Researcher: The target is a HEPN AbiU2-like domain-containing protein from Pseudomonadota, with this sequence: MTLLTDSIRLAMEAQRFDDNDFCNTLARASIVSSVLYVEACANCCIDLLQLPAQFAAEVDRMSTAAKLDLFLHMKYKGRSIDRSRAEYQLYGELRKFRDAFVHPKAQKYDWLEWSEESSTATSPRFKATGLPRIPAFAYSEDALKALRSTHRFVGYFFRDLCRMRPTHVSTLLSSEDESPSMKGPSFPYWPRAIQWWLRKESVDMSYMRLGWL

The starting minibinder is: SIEEFVKDLLNEFGLKFDDYDILFIALFIRRAIKKGKDTLTEGQLRFIKEEFGLDDEKLEKFVKKIEEYIRENQ

In silico complex, binder last:
């Protein structure tokens, strides 16, 4: 739940700035938090299976996509993530952005040549998400693209493949600790202004229940 | 198993449910046992009440059965 909150708050904060280095810092952090949120979703799904401790430790080392497929396989015969779907392509590009951020390559010199030939430096962009392939070119709009892409993929997984109801998804992804503002399963409890912002920015989180009291 | 207990309890109360209802209630019970608690959280109880449309009397009876199970499996 913290990763989801961070991805949203950082994207909102990045909108307050011109496309400067600080905006880029906030946007990169927002995008990485979105990618890590998908990984957290997979871990929550595996926890729901209540696997024996030794097997759970082995499964924990699997990739995010493999964990999601394992959950589907154990809950439904003949279901798996359709890797030809646009939603899966969105997740693949998000993961590649995270990888480029964590493992920077010595390719900065290629884009410097573009700067000398044009009045503006640019980054090539992923086809499905529209994210820049070079994380240093990510700004507030890119954090929004990442939010939209993340929740489209997670929505496809929970709503279409798992057939989970929004209340179940929120319960799965929330902490069980009591809180004065929530009084129950921890689910995304955000001010209405944040919920309005998500709708305004076309971030579709309808696969889960928000602001539940 | 906890899942069998939950299924039997839902059937005892004549409630309509799916596999996820069983899994989530079983998860709530497991977490209560792991934390050494004697009942479910207020929000977990509200989830059950709303999901199955229980009045306060039915919810109290349902919860009492869960609390007995938790106590016996500490």
């Amino acid at each position: 739940m913290t990763l989801l909150t961070d991805s949203i708050r950082l994207a909102m904060e990045a909108q307050r700035f011109d496309d400067n280095d600080f905006c880029n810092t906030l946007a990169r952090a927002s995008i990485v938090s979105s990618v890590l949120y998908v990984e957290a979703c997979a871990n929550c799904c595996i926890d729901l299976l209540q696997l024996p401790a030794q097997f759970a430790a082995e499964v924990d080392r699997m990739s995010t996509a493999a964990k999601l497929d394992l959950f589907l396989h154990m809950k439904y015969k003949g279901r798996s993530i359709d890797r030809s779907r646009a939603e899966y392509q969105l997740y693949g590009e998000l993961r590649k952005f995270r990888d480029a951020f964590v493992h920077p390559k010595a390719q900065k010199y290629d884009w410097l040549e573009w700067s000398e030939e044009s009045s503006t430096a640019t980054s090539p962009r992923f086809k499905a998400t529209g994210l820049p392939r070079i994380p240093a070119f990510a700004y507030s709009e890119d954090a929004l693209k990442a939010l939209r892409s993340t929740h489209r993929f997670v929505g496809y997984f929970f709503r279409d493949l798992c057939r989970m109801r929004p209340t179940h998804v929120s319960t799965l992804l929330s902490s069980e600790d009591e809180s004065p503002s929530m009084k129950g399963p921890s689910f995304p409890y955000w001010p209405r202004a944040i919920q309005w912002w998500l709708r305004k920015e076309s971030v579709d989180m309808s696969y889960m229940r928000l602001g539940w009291l | 198993s906890i899942e069998e207990f939950v299924k039997d309890l839902l059937n005892e109360f004549g409630l309509k449910f799916d596999d996820y209802d069983i899994l989530f209630i079983a998860l709530f019970i497991r977490r209560a046992i792991k934390k050494g608690k004697d009942t479910l959280t207020e929000g977990q109880l509200r989830f059950i009440k709303e999901e199955f449309g229980l009045d306060d009397e039915k919810l109290e009876k349902f919860v009492k059965k869960i609390e007995e199970y938790i106590r016996e499996n500490q």

Modeller: All structures and binding effects here, however plausible, are computed predictions rather than measurements.

Researcher: What happens to binding if we go with Y20M/K35E/E42P/R46A in the binder?

Modeller: Predicted binding gets weaker, so the starting design remains the current lead. Binder Y20 hydrogen-bonds to target Y76 and the C162 backbone, binder K35 pairs with target D177, and binder E42 and R46 touch target K183. Losing the tyrosine hydroxyl or reversing the lysine's charge could hurt, but the variant has no reliable modelled placement to show either.

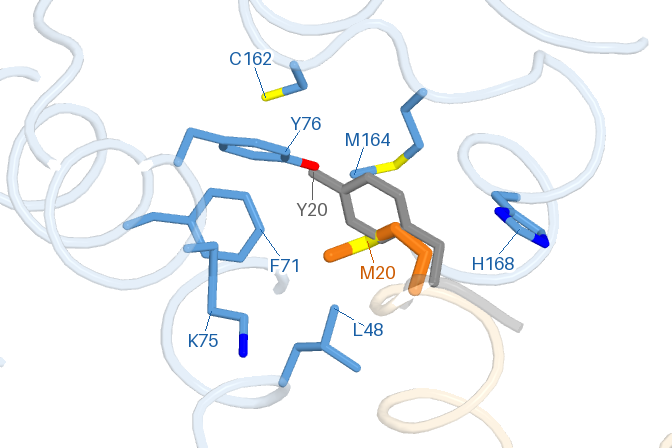
Y20M near target Y76, C162 and H168, with the old side chain gray, the new one orange and target residues blue. In every panel, a dashed line is a polar contact in that particular model; the text follows the consensus of the predictions, so the two can differ.

Researcher: Does E42P alone represent an improvement in binding?

Modeller: Yes, a predicted improvement, and it becomes the current lead. The glutamate rests against target K183, whereas proline has no lasting target contact, and binder F47 also loses target T167. The contacts don't explain the gain; proline may help set the shape of the binder's third helix.

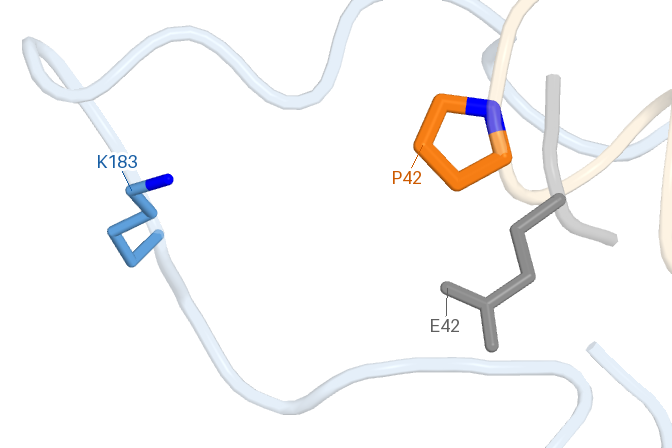
E42P beside target K183.

Researcher: What does F24V/K35Q do to the strength of the complex?

Modeller: It weakens it in the prediction, so neither mutation stays. F24, in the binder's second helix, lies against target L48, H168, T171 and L172, while valine reaches only T171. Binder position 35, without a steady partner in the current lead, gains a hydrogen bond to target E176. The lost packing probably outweighs that bond.

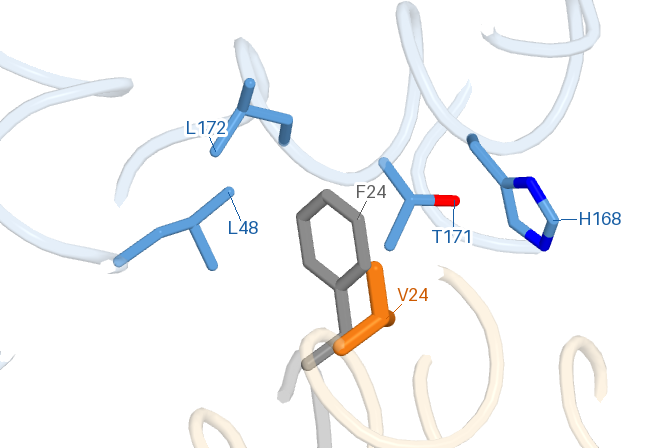
F24V among target L48, H168, T171 and L172.

Researcher: Does the binder bind better with L27R/R30N/F47Y/E51T?

Modeller: No, it is predicted to bind worse, and the set is dropped. Binder positions 27 and 30 keep touching target Q50, with the new arginine also reaching target L48. In the third helix, however, Y47 loses target H168, and T51 gives up a salt bridge to target R165 and hydrogen bonds to T167 and H168. Those losses are the likelier cause.

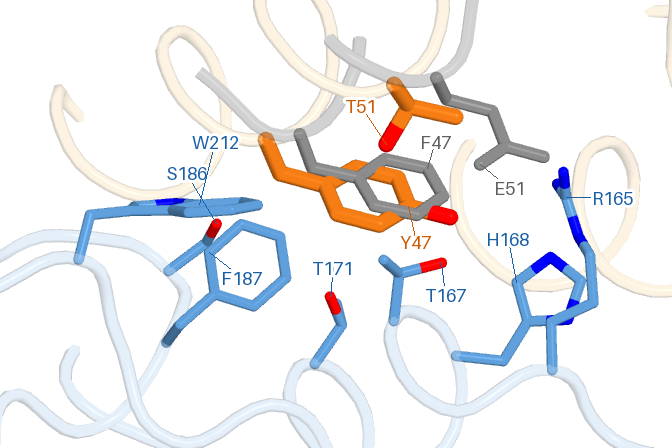
F47Y/E51T near target R165, T167, H168 and T171.

Researcher: Is L23D/R46F likely to hurt the interaction?

Modeller: No, it is expected to help, and both mutations join the current lead. At binder position 23, simple contact with target K75 becomes a salt bridge. At 46, an arginine with no steady partner becomes a phenylalanine lying against target W212, and binder F47 regains target T167. Both pairings make chemical sense, acid with base and ring with ring, but this trial cannot divide the credit.

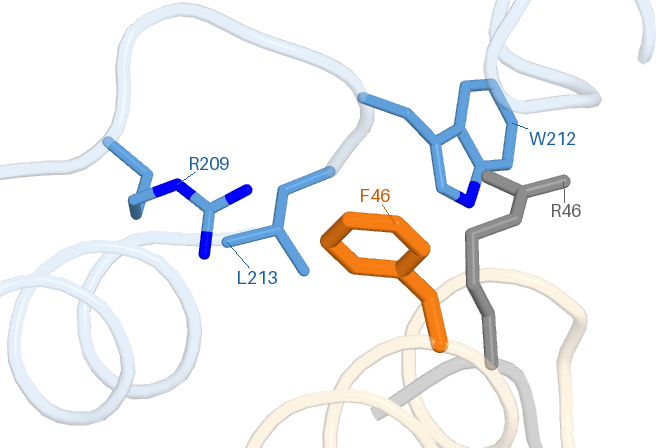
R46F near target R209, W212 and L213.

Researcher: What happens to binding with Y20Q/L27E/F47L/E50H?

Modeller: Predicted binding gets much weaker, and the current lead stands. The mutations remove the binder's rings at 20 and 47, both touching target H168, put a charge where leucine meets target L48, and replace the acid paired with target R209. Any of these could matter, as the new binding geometry is uncertain.

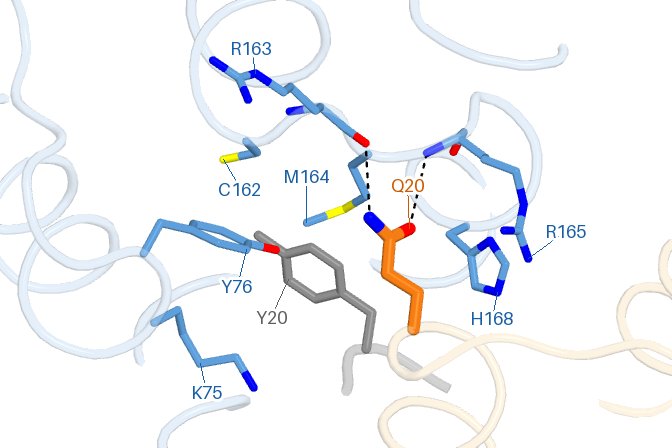
Y20Q near target Y76, C162, M164 and H168.

Researcher: Does the D18E variant represent an improvement?

Modeller: No, a large predicted regression, so it is not kept. D18 sits in a binder loop and only grazes target H168. Glutamate keeps the charge and adds just a methylene, yet the binder can no longer be placed reliably. The contacts don't account for this.

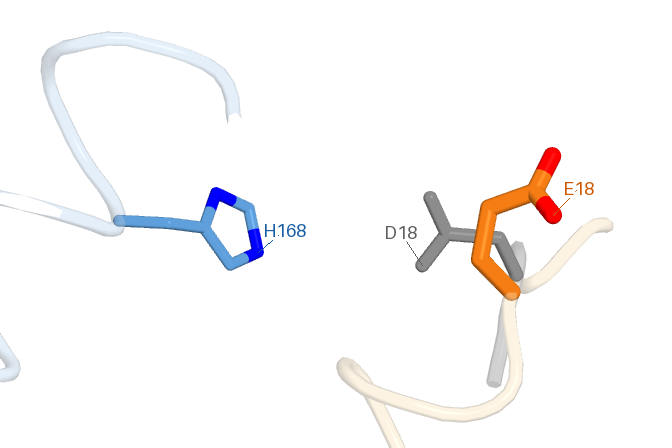
D18E beside target H168.

Researcher: What does D23N/F28Y/R31S do to the strength of the complex?

Modeller: It is predicted to weaken it greatly, and is set aside. In the binder's second helix, D23 forms a salt bridge with target K75, F28 touches target T171, and R31 bridges target D47 and E176. Removing both charges is a plausible cause, though the added hydroxyl may matter too, and there is no trustworthy new structure.

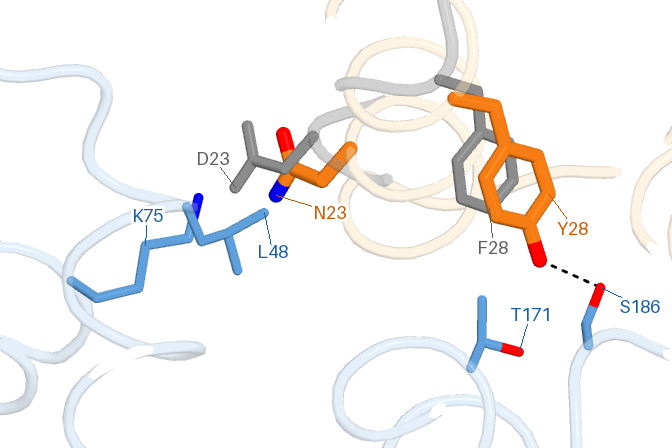
F28Y/D23N near target L48, K75 and T171.

Researcher: Does the binder bind better with Y20K/R31I/K35N?

Modeller: No, far worse in the prediction, so the current lead is unchanged. Binder R31 and K35 serve the target's acidic D47, E176 and D177, which neutral replacements cannot salt-bridge. Lysine at 20 might also repel target K75. These are inferences from the old contacts, since the variant's placement is unresolved.

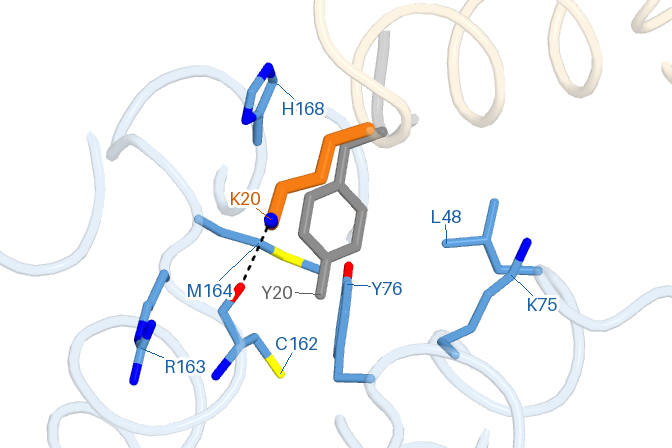
Y20K near target K75, Y76, M164 and H168.

Researcher: Is Y20E/R30A/T41E likely to hurt the interaction?

Modeller: Yes, it is expected to hurt badly, and is discarded. Glutamate replaces the binder ring lying against target M164 and H168, and alanine cannot keep the side-chain hydrogen bond to target Q50. Binder T41, in a loop, brushes target E178, so an acid there might be repelled. No dependable complex emerges to separate these effects.

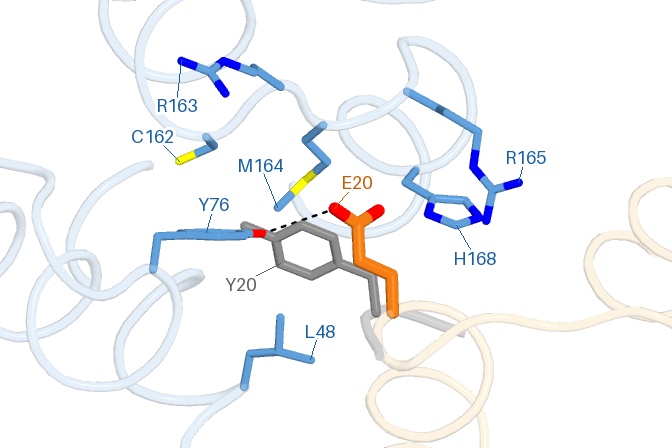
Y20E near target Y76, M164, R165 and H168.

Researcher: What happens to binding if we go with K16E/F24L?

Modeller: Nothing really; predicted binding is roughly unchanged, and the pair is not adopted. Binder loop position 16 has no steady target contact either way. Leucine at 24 keeps target L48, H168, T171 and L172, suggesting it has the reach valine lacks. Binder L27 loses its contact with target Q50, and binder R30 its hydrogen bond there.

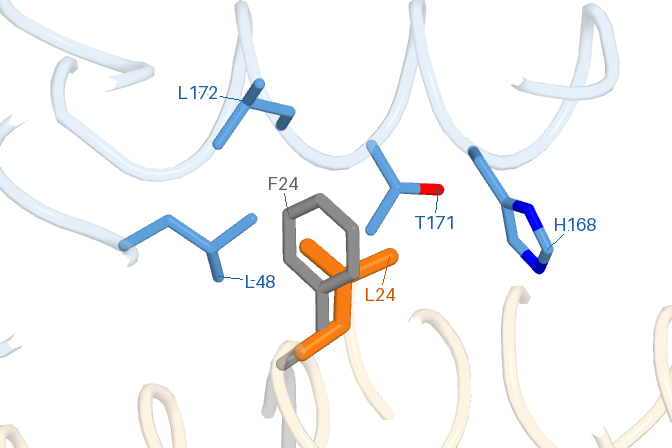
F24L among target L48, H168, T171 and L172.

Researcher: Does D18E/R30Q/F47K represent an improvement?

Modeller: No, a large predicted regression, and the current lead holds. Lysine is probably a poor substitute for binder F47 against target T167, H168 and T171, and R30Q alters a partner of target Q50. But the new contacts are uncertain, and D18E alone is already very damaging in this background.

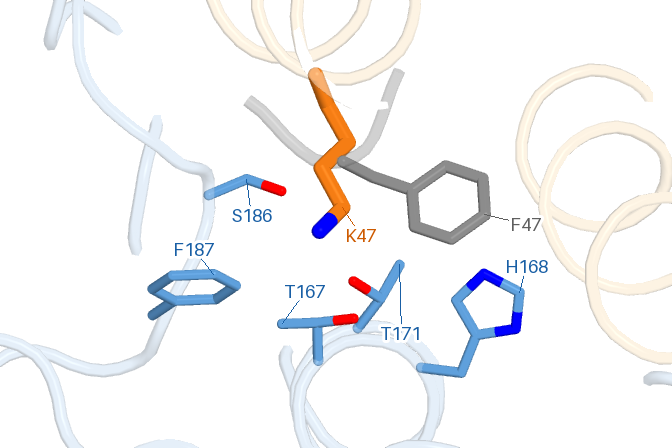
F47K near target T167, H168 and T171.

Researcher: What does Y20M alone do to the strength of the complex?

Modeller: It sharply weakens the modelled complex, so it is not carried forward. Methionine still touches target Y76, M164 and H168, but lacks tyrosine's hydrogen bonds to Y76 and the C162 backbone. Binder R30 and E51 also lose hydrogen bonds to target Q50 and H168, respectively. In this background, nothing seems to compensate.

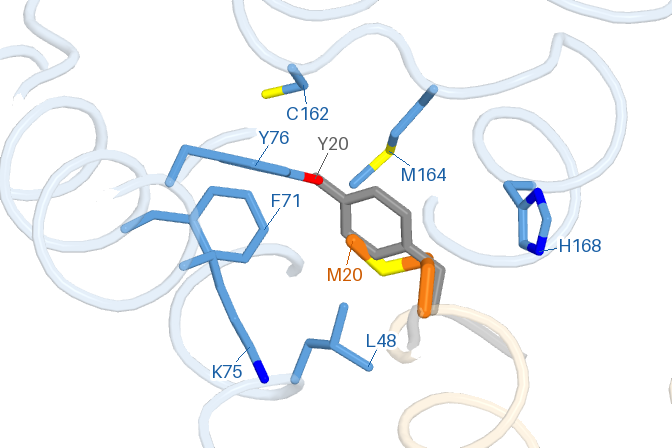
Y20M near target Y76, C162, M164 and H168.

Researcher: Does the binder bind better with Y20M/F24L/R31K?

Modeller: Yes, it is predicted to bind better, and becomes the current lead. Binder M20 now meets target L48 along with M164 and H168, while binder L24 keeps target H168, T171 and L172. Binder K31 preserves the salt bridges to target D47 and E176 and adds contact with S175. Some contacts disappear, including binder K35's bridge to target E176.

Given how Y20M fares alone, its effect appears to depend on its companions. Perhaps the smaller leucine lets methionine settle differently, but the part played by R31K is not isolated.

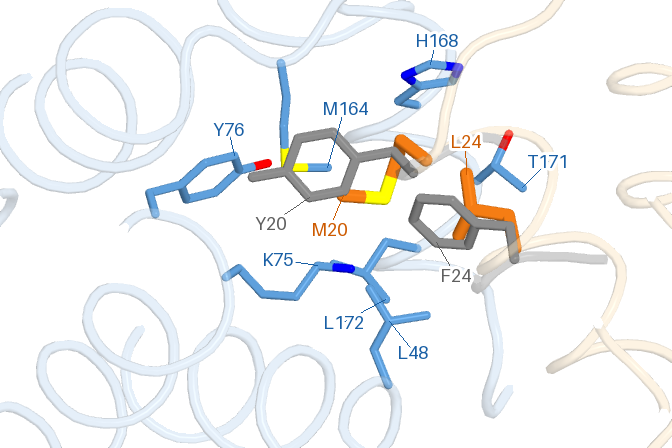
Y20M/F24L near target L48, M164, H168 and L172.

Researcher: Is E3I/D18E/F28L/R30Q likely to hurt the interaction?

Modeller: No, it is expected to help, and the whole set enters the current lead. Binder L28 keeps target T171 and adds S175, binder L24 regains target L48, and binder L27 gains target D47 and S175. That broader packing may explain the gain, although binder Q30 only skims target Q50 and binder F47 loses target H168. Binder position 3 has no steady target contact before or after.

D18E is accommodated this time. In this background the aspartate already forms a salt bridge with target R165, and glutamate retains it.

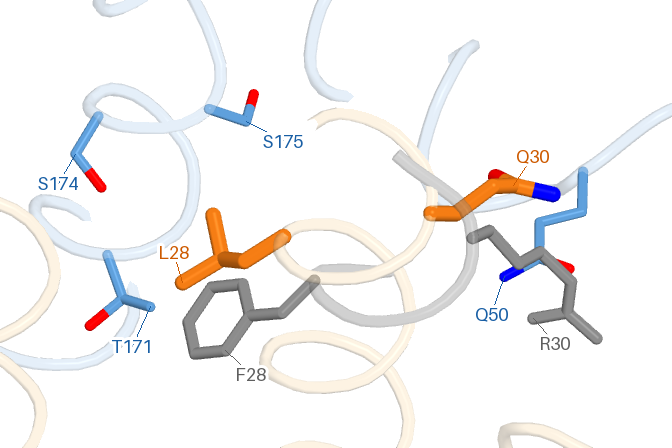
F28L/R30Q near target Q50, T171 and S175.

Researcher: What happens to binding with E18R/F47W/L59M?

Modeller: Predicted binding gets much weaker, so the set is dropped. At binder position 18, the salt bridge with target R165 becomes a close approach of like charges. Tryptophan at 47 keeps target T171 but trades S170, S174, Y189 and R209 for T167 and H168. Binder M20 shifts from target M164 and H168 toward Y76, while binder position 59 has no lasting target contact. Repulsion and disturbed packing could both contribute.

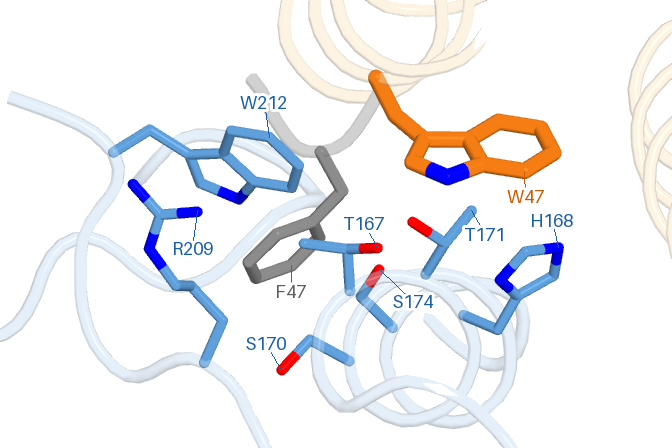
F47W near target T167, H168, S170, T171 and R209.

Researcher: Which design is best overall?

Modeller: The one carrying E3I/D18E/Y20M/L23D/F24L/F28L/R30Q/R31K/E42P/R46F. It is predicted to bind far better than the start, with a confidently modelled interface.

Its sequence is: SIIEFVKDLLNEFGLKFEDMDIDLIALLIQKAIKKGKDTLTPGQLFFIKEEFGLDDEKLEKFVKKIEEYIRENQ

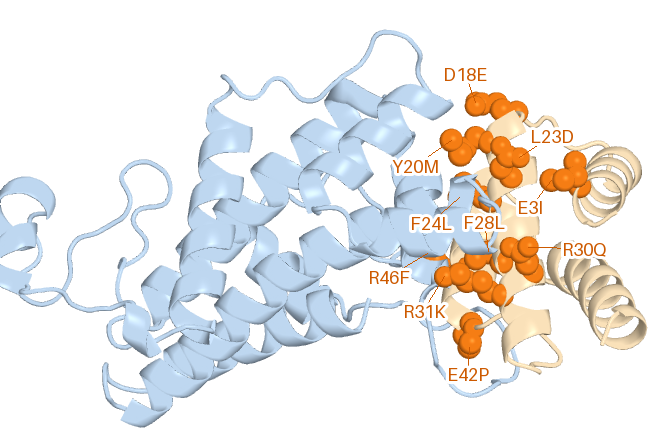
The final complex, with the target pale blue, the binder pale orange and side chains that differ from the start as orange spheres.

Researcher: What does this target want from a binder?

Modeller: The predictions favor a nonpolar face on the binder's second helix, with M20, L24, L27 and L28 covering target L48, M164, H168, T171, L172 and S175. Position 24 seems to need the reach of leucine or phenylalanine. Position 20 suits tyrosine, with methionine favored only alongside F24L/R31K. On the third helix, the favored design has phenylalanines at 46, against target W212, and at 47, against target T171 and Y189.

Around that face, the predictions favor complementary charges: binder acids at 18 and 51 for target R165, at 23 for target K75 and at 50 for target R209, and binder bases at 31 for target D47 and E176 and at 35 for target E178. Binder D21, T41 and Q44 add hydrogen bonds to target H168, D177 and the S174 backbone, respectively.

They disfavor neutralizing those salt bridges, placing a positive charge beside target R165, putting glutamine or a charged residue at binder position 20, and replacing binder F47, though this evidence comes from combined mutations. Even a change as mild as D18E needs judging in the design that will carry it.